# Mutating a minibinder against a bacterial dTTP/UTP pyrophosphatase

The target is a bacterial dTTP/UTP pyrophosphatase, an enzyme that cleaves pyrophosphate from these nucleotides. The site combines the edge of a β-sheet with a neighbouring, largely hydrophobic surface.

Target sequence: MMIYHPINKNNPLVLASISPRRKAILKQIGIPFEPAKSTIEETICGETQPADIACHIATRKVESVQHAYKNRWILGADTIVVINKTIFGKPKNPGECRAMLHLLKGKTHDVITGFCIHDPGKKLVHLEAVMTKVKTKELSDLEIEAYINTDEPFGKAGAYAIQGIGSFMIEKINGSYFFE

Starting binder, 65 residues: MAAAIERFRQRYYDDDDDDGMTPEERRQYDEYMDLLVILIHFALFGNIDYTEEEAEEALRRLLSF

Predicted starting complex, target first:
């Protein structure tokens, strides 16, 4: 039996606004895919649990692009950062950024990624959230100020990018970190 | 250190359509979905649940459909 419009080079997976790092990994793995621009950056939804929030945002990303793609498999994903059991968004100013980095330093925090898959019939067929625990090293005040001065933390949930300049602060991503 | 991973997974597939799948068609669809989830999981999370070899095999089988 044939799968309805299977993924291949003539019908690639549609990727709804995943980070540049995720695009690079999909390319490296070799699954045929095509990026699609999400129309809206997500705002806070009505959900309160981090996993539910990540899943809701991932779903809305798919919904925002699916009308432009006929007979396609579509992937959406979103990542949120939880520090001291509170969801943290993007810092608005250097003071907020500094405060978030002070909360992170020398500690373990949670990164939750939700993803969803819609089938070629535009039906939600898979929804999943996975929590990753990330430990940062101790940070001196000089390191914090230097990182703020890169401007990288602005636009990043939790005031850092795990890929890029912010990788310098990552001491450990838990080796068993994707179970629970 | 051992850290717990919190996982919430739901597979939403409604086959109450007028032209619902036969049992064999559903088995093939579920296999396809399993292969796709392996690939996406590896892409998003690396080799946590699945090895690179398992992801490569999943890709080969997915593309054979």
């Amino acid at each position: 039996m044939m799968i309805y419009h299977p993924i291949n080079k003539n019908n690639p997976l549609v990727l709804a606004s995943i980070s540049p790092r995720r695009k690079a990994i999909l390319k490296q793995i070799g699954i045929p895919f095509e990026p699609a621009k999400s129309t809206i950056e997500e705002t806070i939804c009505g959900e309160t649990q981090p996993a539910d929030i990540a899943c809701h945002i991932a779903t809305r990303k798919v919904e925002s692009v699916q009308h432009a793609y006929k007979n396609r498999w579509i992937l959406g994903a979103d990542t949120i950062v939880v520090i001291n059991k509170t969801i943290f968004g993007k810092p608005k100013n250097p003071g907020e950024c500094r405060a978030m980095l002070h909360l992170l330093k020398g500690k373990t925090h949670d990164v939750i990624t939700g993803f969803c898959i819609h089938d070629p019939g535009k039906k939600l067929v898979h929804l999943e959230a996975v929590m990753t625990k990330v430990k940062t090293k101790e940070l001196s005040d000089l390191e914090i100020e230097a990182y703020i001065n890169t401007d990288e933390p602005f636009g990043k949930a939790g005031a850092y990018a795990i890929q890029g300049i912010g990788s310098f602060m990552i001491e450990k991503i838990n080796g068993s970190y994707f179970f629970e | 250190m051992a850290a717990a991973i919190e996982r919430f997974r739901q597979r939403y597939y409604d086959d109450d359509d007028d032209d619902g799948m036969t049992p064999e068609e559903r088995r093939q669809y579920d296999e396809y979905m399993d292969l796709l989830v392996i690939l996406i999981h590896f892409a998003l999370f690396g080799n946590i649940d699945y090895t690179e070899e398992e992801a490569e095999e999943a890709l080969r089988r997915l593309l054979s459909f």

A short binder strand pairs with the target strand spanning L124 to M131. The binder's first helix lies across target W73, L75, F115 and I117, and its second meets target G30, I31 and P32.

All structures and outcomes here come from a structure prediction model, and none has been tested experimentally. Each mutant is made from and compared with the baseline, the best design so far, which is initially the starting binder. Mutations always refer to the binder.

## R7L, F8L, D17E and A43I

The mutant carrying R7L, F8L, D17E and A43I is about as likely to bind as the baseline, by the model. In the first helix, A43 touches target L26, and the larger isoleucine also reaches target I25 and I31. In the strand, L8 packs against target L127 but lacks the backbone hydrogen bond from F8 to target A129. The pose shifts, and gains and losses may cancel.

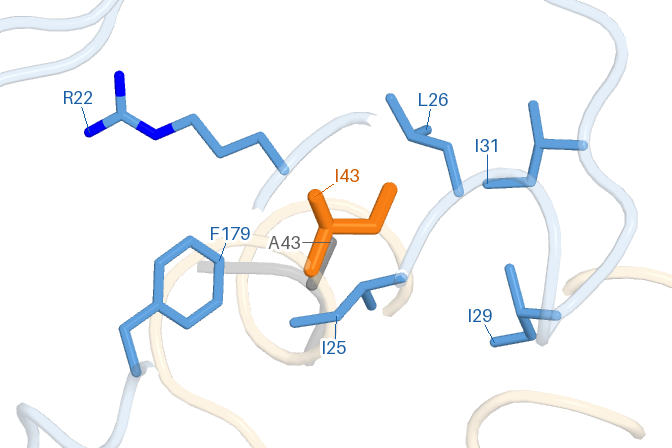
A43I is shown with target I25, L26, I29 and I31, with the old side chain gray, the new one orange and target residues blue. The close-ups each come from a single predicted structure, whose polar contacts are dashed; the discussion ignores those that don't recur across predictions.

## I5K and D49E

I5K with D49E leaves predicted binding essentially unchanged. Binder I5 only grazes target V130 and M131, and lysine makes no lasting contact. Neither acid at loop position 49 engages the target, so there is little to lose.

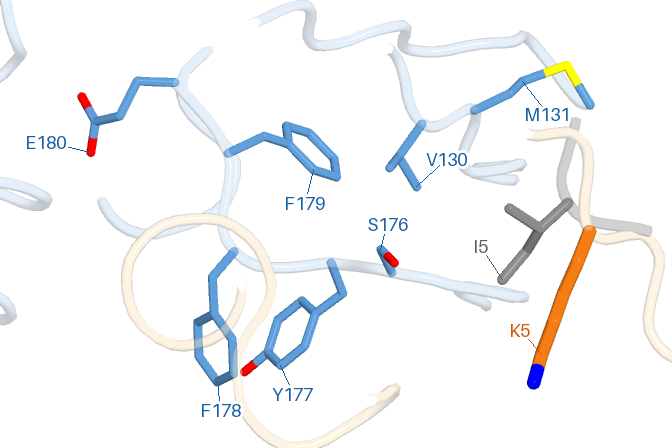
I5K is shown with target V130, M131 and F178.

## A3P and L39D

Combining A3P and L39D gives a far poorer predicted binder. In the N-terminal loop, proline keeps the alanine's contact with target N174 but loses target K133. In the first helix, D39 puts a charge beside target I29 and I31, which the leucine only brushes.

The pose shifts, and binder A43, L44 and F45 lose contacts with target L26, R22 and F115, respectively. An acid facing a hydrophobic surface is a plausible cause, although the proline may contribute.

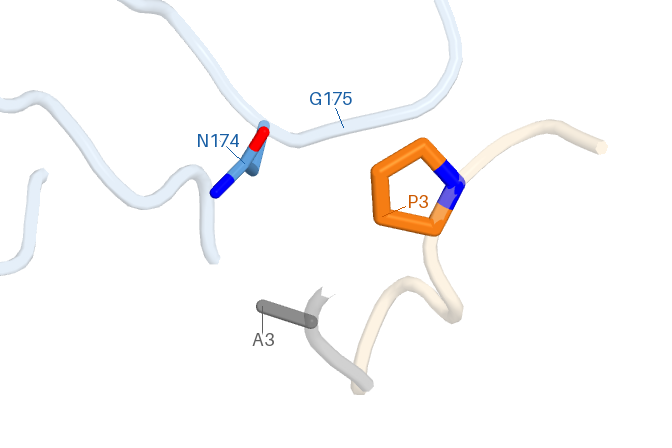
A3P is shown with target N174 and G175, with the old binder laid onto the new pose.

## A3W, E6N, R11V and D17Q

The model finds no real difference with A3W, E6N, R11V and D17Q. Binder W3 keeps the alanine's contacts and adds a hydrogen bond to target N174, while N6 loses the backbone bond from E6 to target M131. Positions 11 and 17 make little or no contact either way.

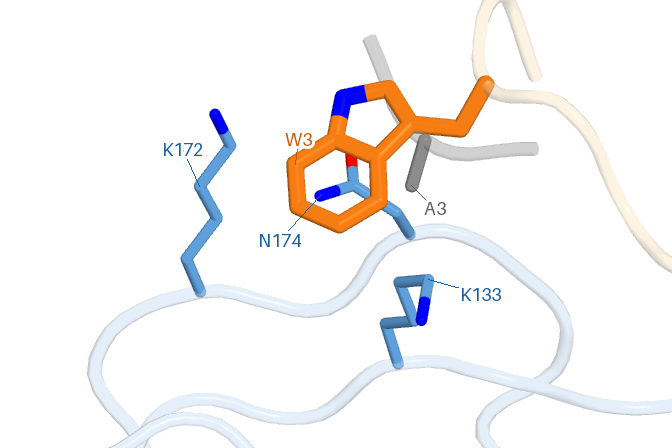
A3W is shown with target K133, K172 and N174.

## E25T and Y29S

With E25T and Y29S, the predicted chance of binding stays about level. Binder Y29, in the first helix, packs against target W73 and hydrogen-bonds to target D119. Serine keeps a bond to D119 and touches target K122 instead of W73, so the aromatic ring appears dispensable. Position 25 only skims the target's N-terminus.

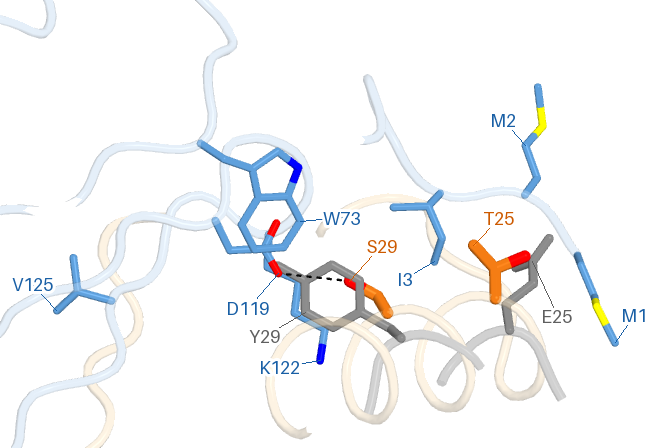
Y29S and E25T are shown with target M1, M2, W73, D119 and K122.

## I5F, D14Q, D17P and F42L

I5F, D14Q, D17P and F42L together make neither a better nor a poorer predicted binder. The larger F5 settles against target V130, and L42 preserves the phenylalanine's hydrophobic contact with target I29. The two loop mutations replace acids that scarcely meet the target.

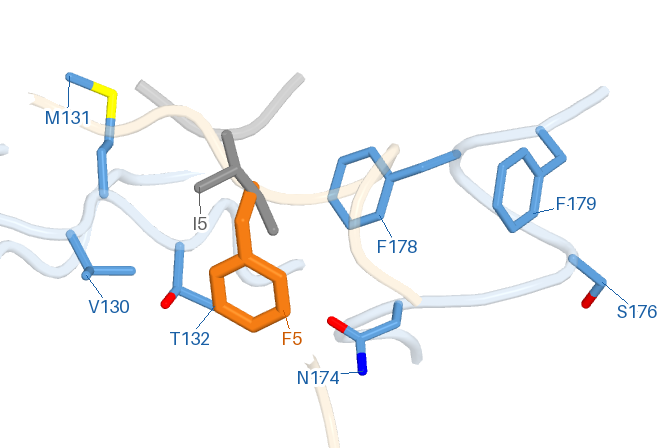
I5F is shown with target V130, M131 and F178.

## Y29H and F65S

Y29H with F65S produces a better predicted binder. Histidine gives up the tyrosine's packing on target W73 but keeps a hydrogen bond to target D119. It also packs against target I3 and Y4 and bonds to the backbone of Y4. At the binder's C-terminus, serine loses the phenylalanine's contact with target I3.

Binder D14 also gains a backbone bond to target K123, although that bond appears in earlier mutants without benefit. The contacts of H29 may help, but its effect cannot be separated from that of S65. Both mutations enter the baseline.

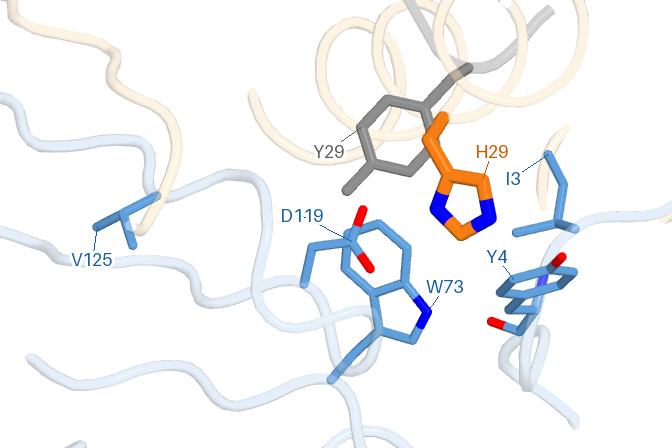
Y29H is shown with target I3, Y4, W73 and D119.

## F8Y and F42Y

Adding hydroxyls through F8Y and F42Y leaves the mutant about as likely to bind, by the model. Binder Y8 retains the phenylalanine's packing on target C55 and A129 and its backbone bond to A129, and also touches target A51. Position 42 has no stable contact before or after.

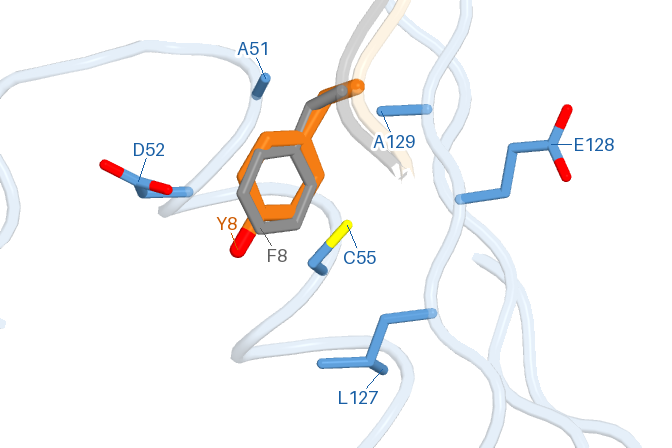
F8Y is shown with target A51, C55 and A129.

## F8Y and F45N

Pairing F8Y with F45N makes binding less likely, by the model. Binder Y8 still pairs with target A129, now packing on target A51 and D52 instead of C55. At the end of the first helix, F45 covers target T113, F115, V130 and S176, whereas asparagine keeps only a backbone bond to S176.

Because F8Y is tolerated in the previous mutant, F45N is the likely cause. A small polar amide probably cannot replace a ring on this largely nonpolar patch.

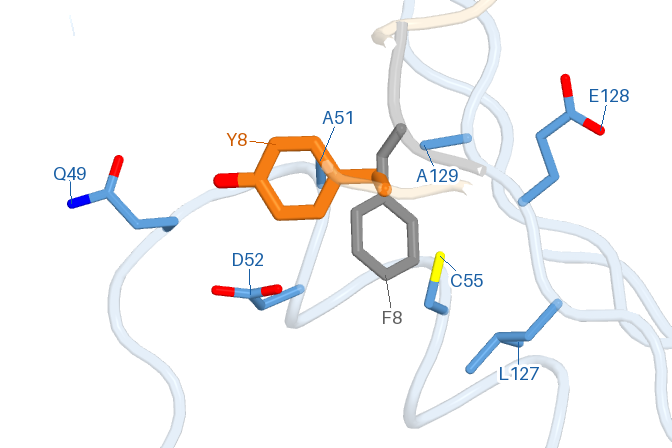
F8Y is shown with target A51, D52, C55 and A129.

## E6R, F8R, H29Y and F45N

The mutant with E6R, F8R, H29Y and F45N is a much poorer predicted binder. Binder R6 loses the backbone bond to target M131, while R8 trades packing on target C55 for a salt bridge to target D52. Y29 regains target W73 but lacks the histidine's bond to target Y4. N45 again forfeits the ring's packing, which probably explains part of the large decline.

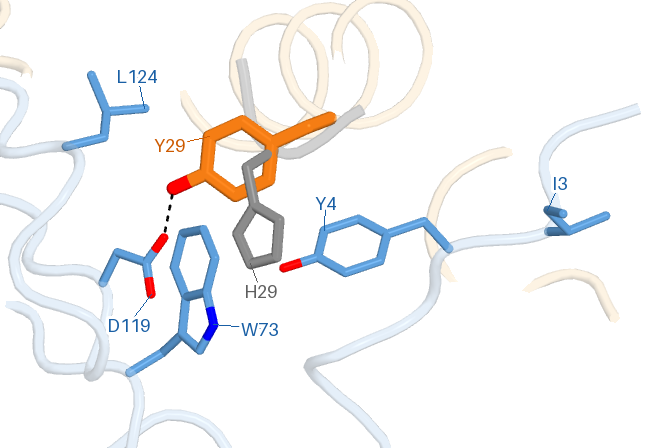
H29Y is shown with target I3, Y4, W73, D119 and L124.

## I5R, D14P, M21L and I40V

Predicted binding holds steady with I5R, D14P, M21L and I40V. In the first helix, valine reaches the same target residues as I40, namely L75, F115 and I117, suggesting that a slightly smaller hydrophobic side chain suffices. Binder P14, which has no backbone NH, loses the aspartate's bonds to target H118 and K123. R5 gains packing on target V130 and M131, and L21 adds target K122.

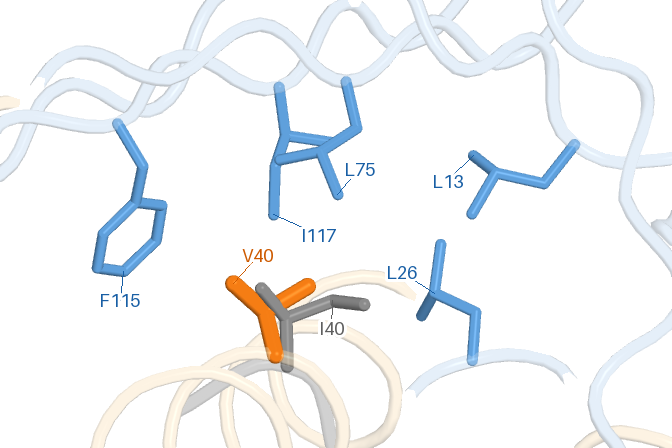
I40V is shown with target L75, F115 and I117.

## Q10R, Q28R, H29Y and F45N

By the model, Q10R, Q28R, H29Y and F45N lower the likelihood of binding. Binder R10 preserves the backbone bond to target L127, and R28 moves its contact from target M1 to M2. Y29 packs on target W73 but loses the hydrogen bond to target D119. N45 touches only target S176, again leaving the hydrophobic patch uncovered. That loss is the recurring suspect, though the other mutations may add to it.

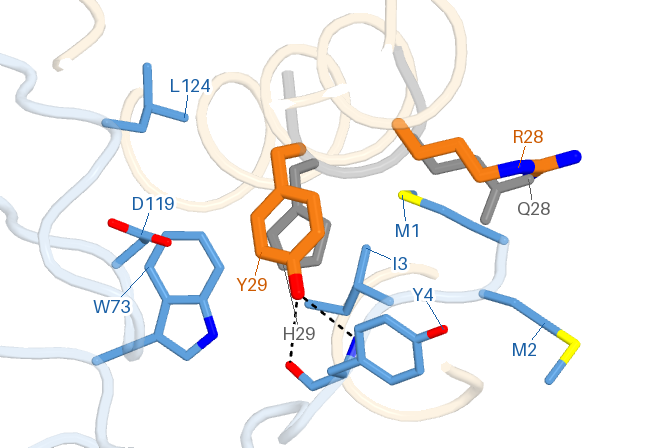
H29Y and Q28R are shown with target M1, M2, Y4, W73 and D119.

## F8Y and Q28R

F8Y with Q28R is a predicted binder on a par with the baseline. Binder Y8 keeps the phenylalanine's contacts, and R28 exchanges packing on target M1 for a hydrogen bond to the backbone of target M2. Both mutations have appeared in poorer predicted binders alongside F45N, so their tolerance here strengthens the case against that asparagine.

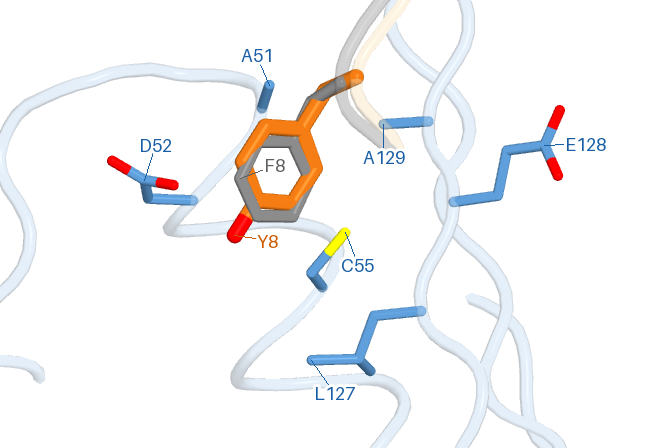
F8Y is shown with target A51, C55 and A129.

## Q28F, A43V, L44I and L59F

A poorer predicted binder results from Q28F, A43V, L44I and L59F. Binder V43 contacts target R22, I25 and L26 in place of I29, while I44 adds target T113 to the leucine's contact with target F115. In the second helix, F59 keeps target G30 and I31 and adds I29. F28 loses target M1, and binder L63 leaves target P32.

These contacts do not clearly explain the decline. β-branched residues at adjacent positions 43 and 44 may strain the helix, or F59 may crowd its neighbours.

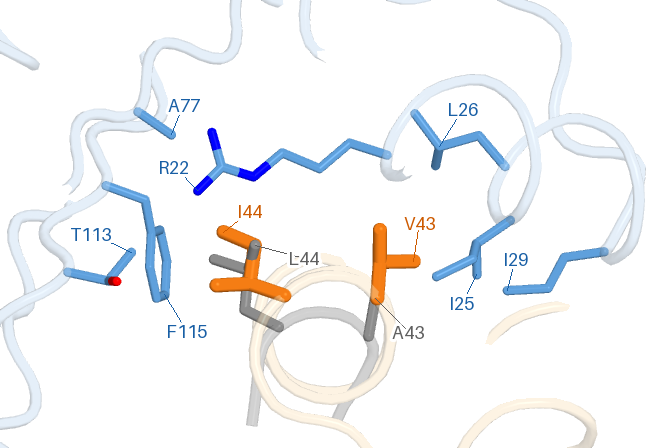
L44I and A43V are shown with target R22, I25, L26, T113 and F115.

## E6R, F8R, H29R and D30E

E6R, F8R, H29R and D30E bring no appreciable change in predicted binding. Binder R6 and R8 keep the backbone bonds to target M131 and A129. R8 forms a salt bridge with target D52 and R29 forms one with target D119, perhaps offsetting the ring packing that each loses. Position 30 stays at the fringe, near target L124.

E6R and F8R are tolerated here with binder F45 present, so they seem insufficient by themselves to explain the earlier large decline.

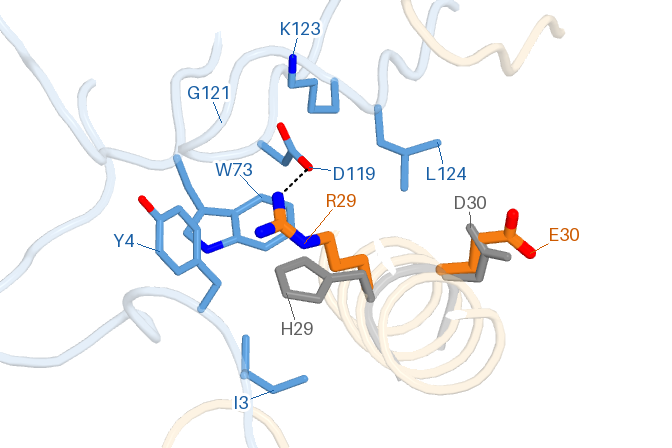
H29R and D30E are shown with target Y4, D119 and L124.

## I5R, E6N, H29L and E56Q

The mutant with I5R, E6N, H29L and E56Q is more likely to bind, by the model. Leucine gives up the histidine's hydrogen bonds and its packing on target I3 and Y4, and instead lies against target W73, D119 and L124. Binder N6 keeps the backbone bond to target M131, while R5 and Q56 only brush the target.

A compact nonpolar side chain may fit well between target W73 and L124. I5R and E6N have each appeared without benefit, which hints at H29L or E56Q, but no mutant isolates either. All four mutations are carried forward.

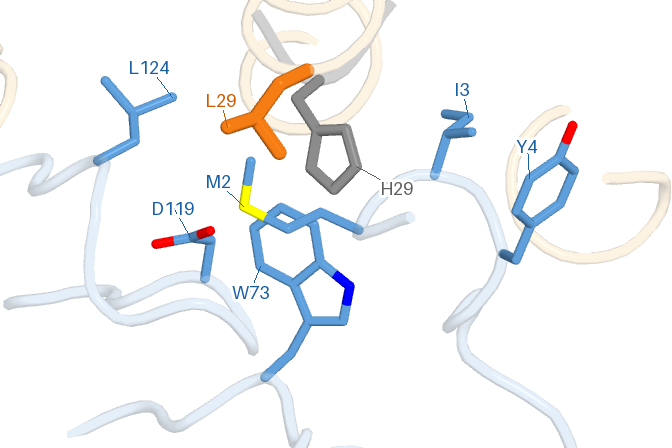
H29L is shown with target I3, Y4, W73, D119 and L124.

## What the predictions favor

This last mutant is the best design overall, and its interface is predicted with confidence. It differs from the starting binder by I5R, E6N, Y29L, E56Q and F65S.

Final sequence: MAAARNRFRQRYYDDDDDDGMTPEERRQLDEYMDLLVILIHFALFGNIDYTEEEAQEALRRLLSS

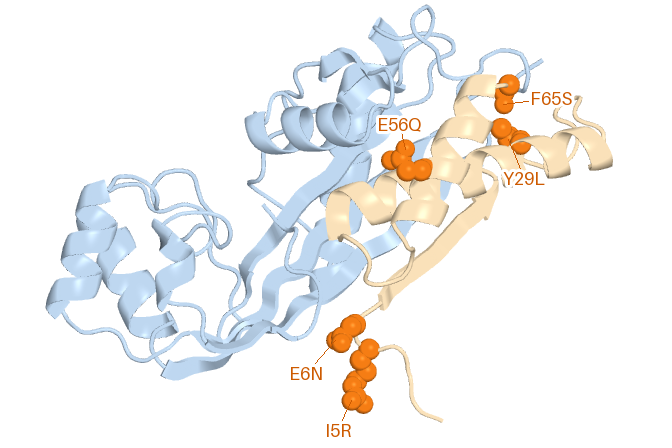
The whole final complex is shown with the target pale blue, the binder pale orange and the side chains that differ from the start as orange spheres.

The predictions favor a binder that extends the target's sheet. Binder positions 6, 8, 10, 12 and 14 make backbone bonds to target M131, A129, L127, V125 and K123, respectively. Side chains here are fairly free to vary: position 8 accepts phenylalanine, tyrosine or an arginine that reaches target D52.

They also favor a hydrophobic helix face. The clearest preference is for F45 against target T113, F115 and V130, since every mutant with asparagine there is a poorer predicted binder. Position 40 takes isoleucine or valine against target L75, F115 and I117. Binder Y32, M33 and L36 cover target W73, although they are never varied, and binder L59 and L63 rest on target G30 to P32. Position 29 tolerates varied chemistry and needs no hydrogen bond to target D119, with leucine present in the best design.

The changes to avoid are a small polar residue at position 45 and, less certainly, an acid at position 39 beside target I29 and I31, or the combination of β-branched residues at 43 and 44 with extra bulk at 28 and 59. Added contacts alone do not reliably make a better predicted binder against this target.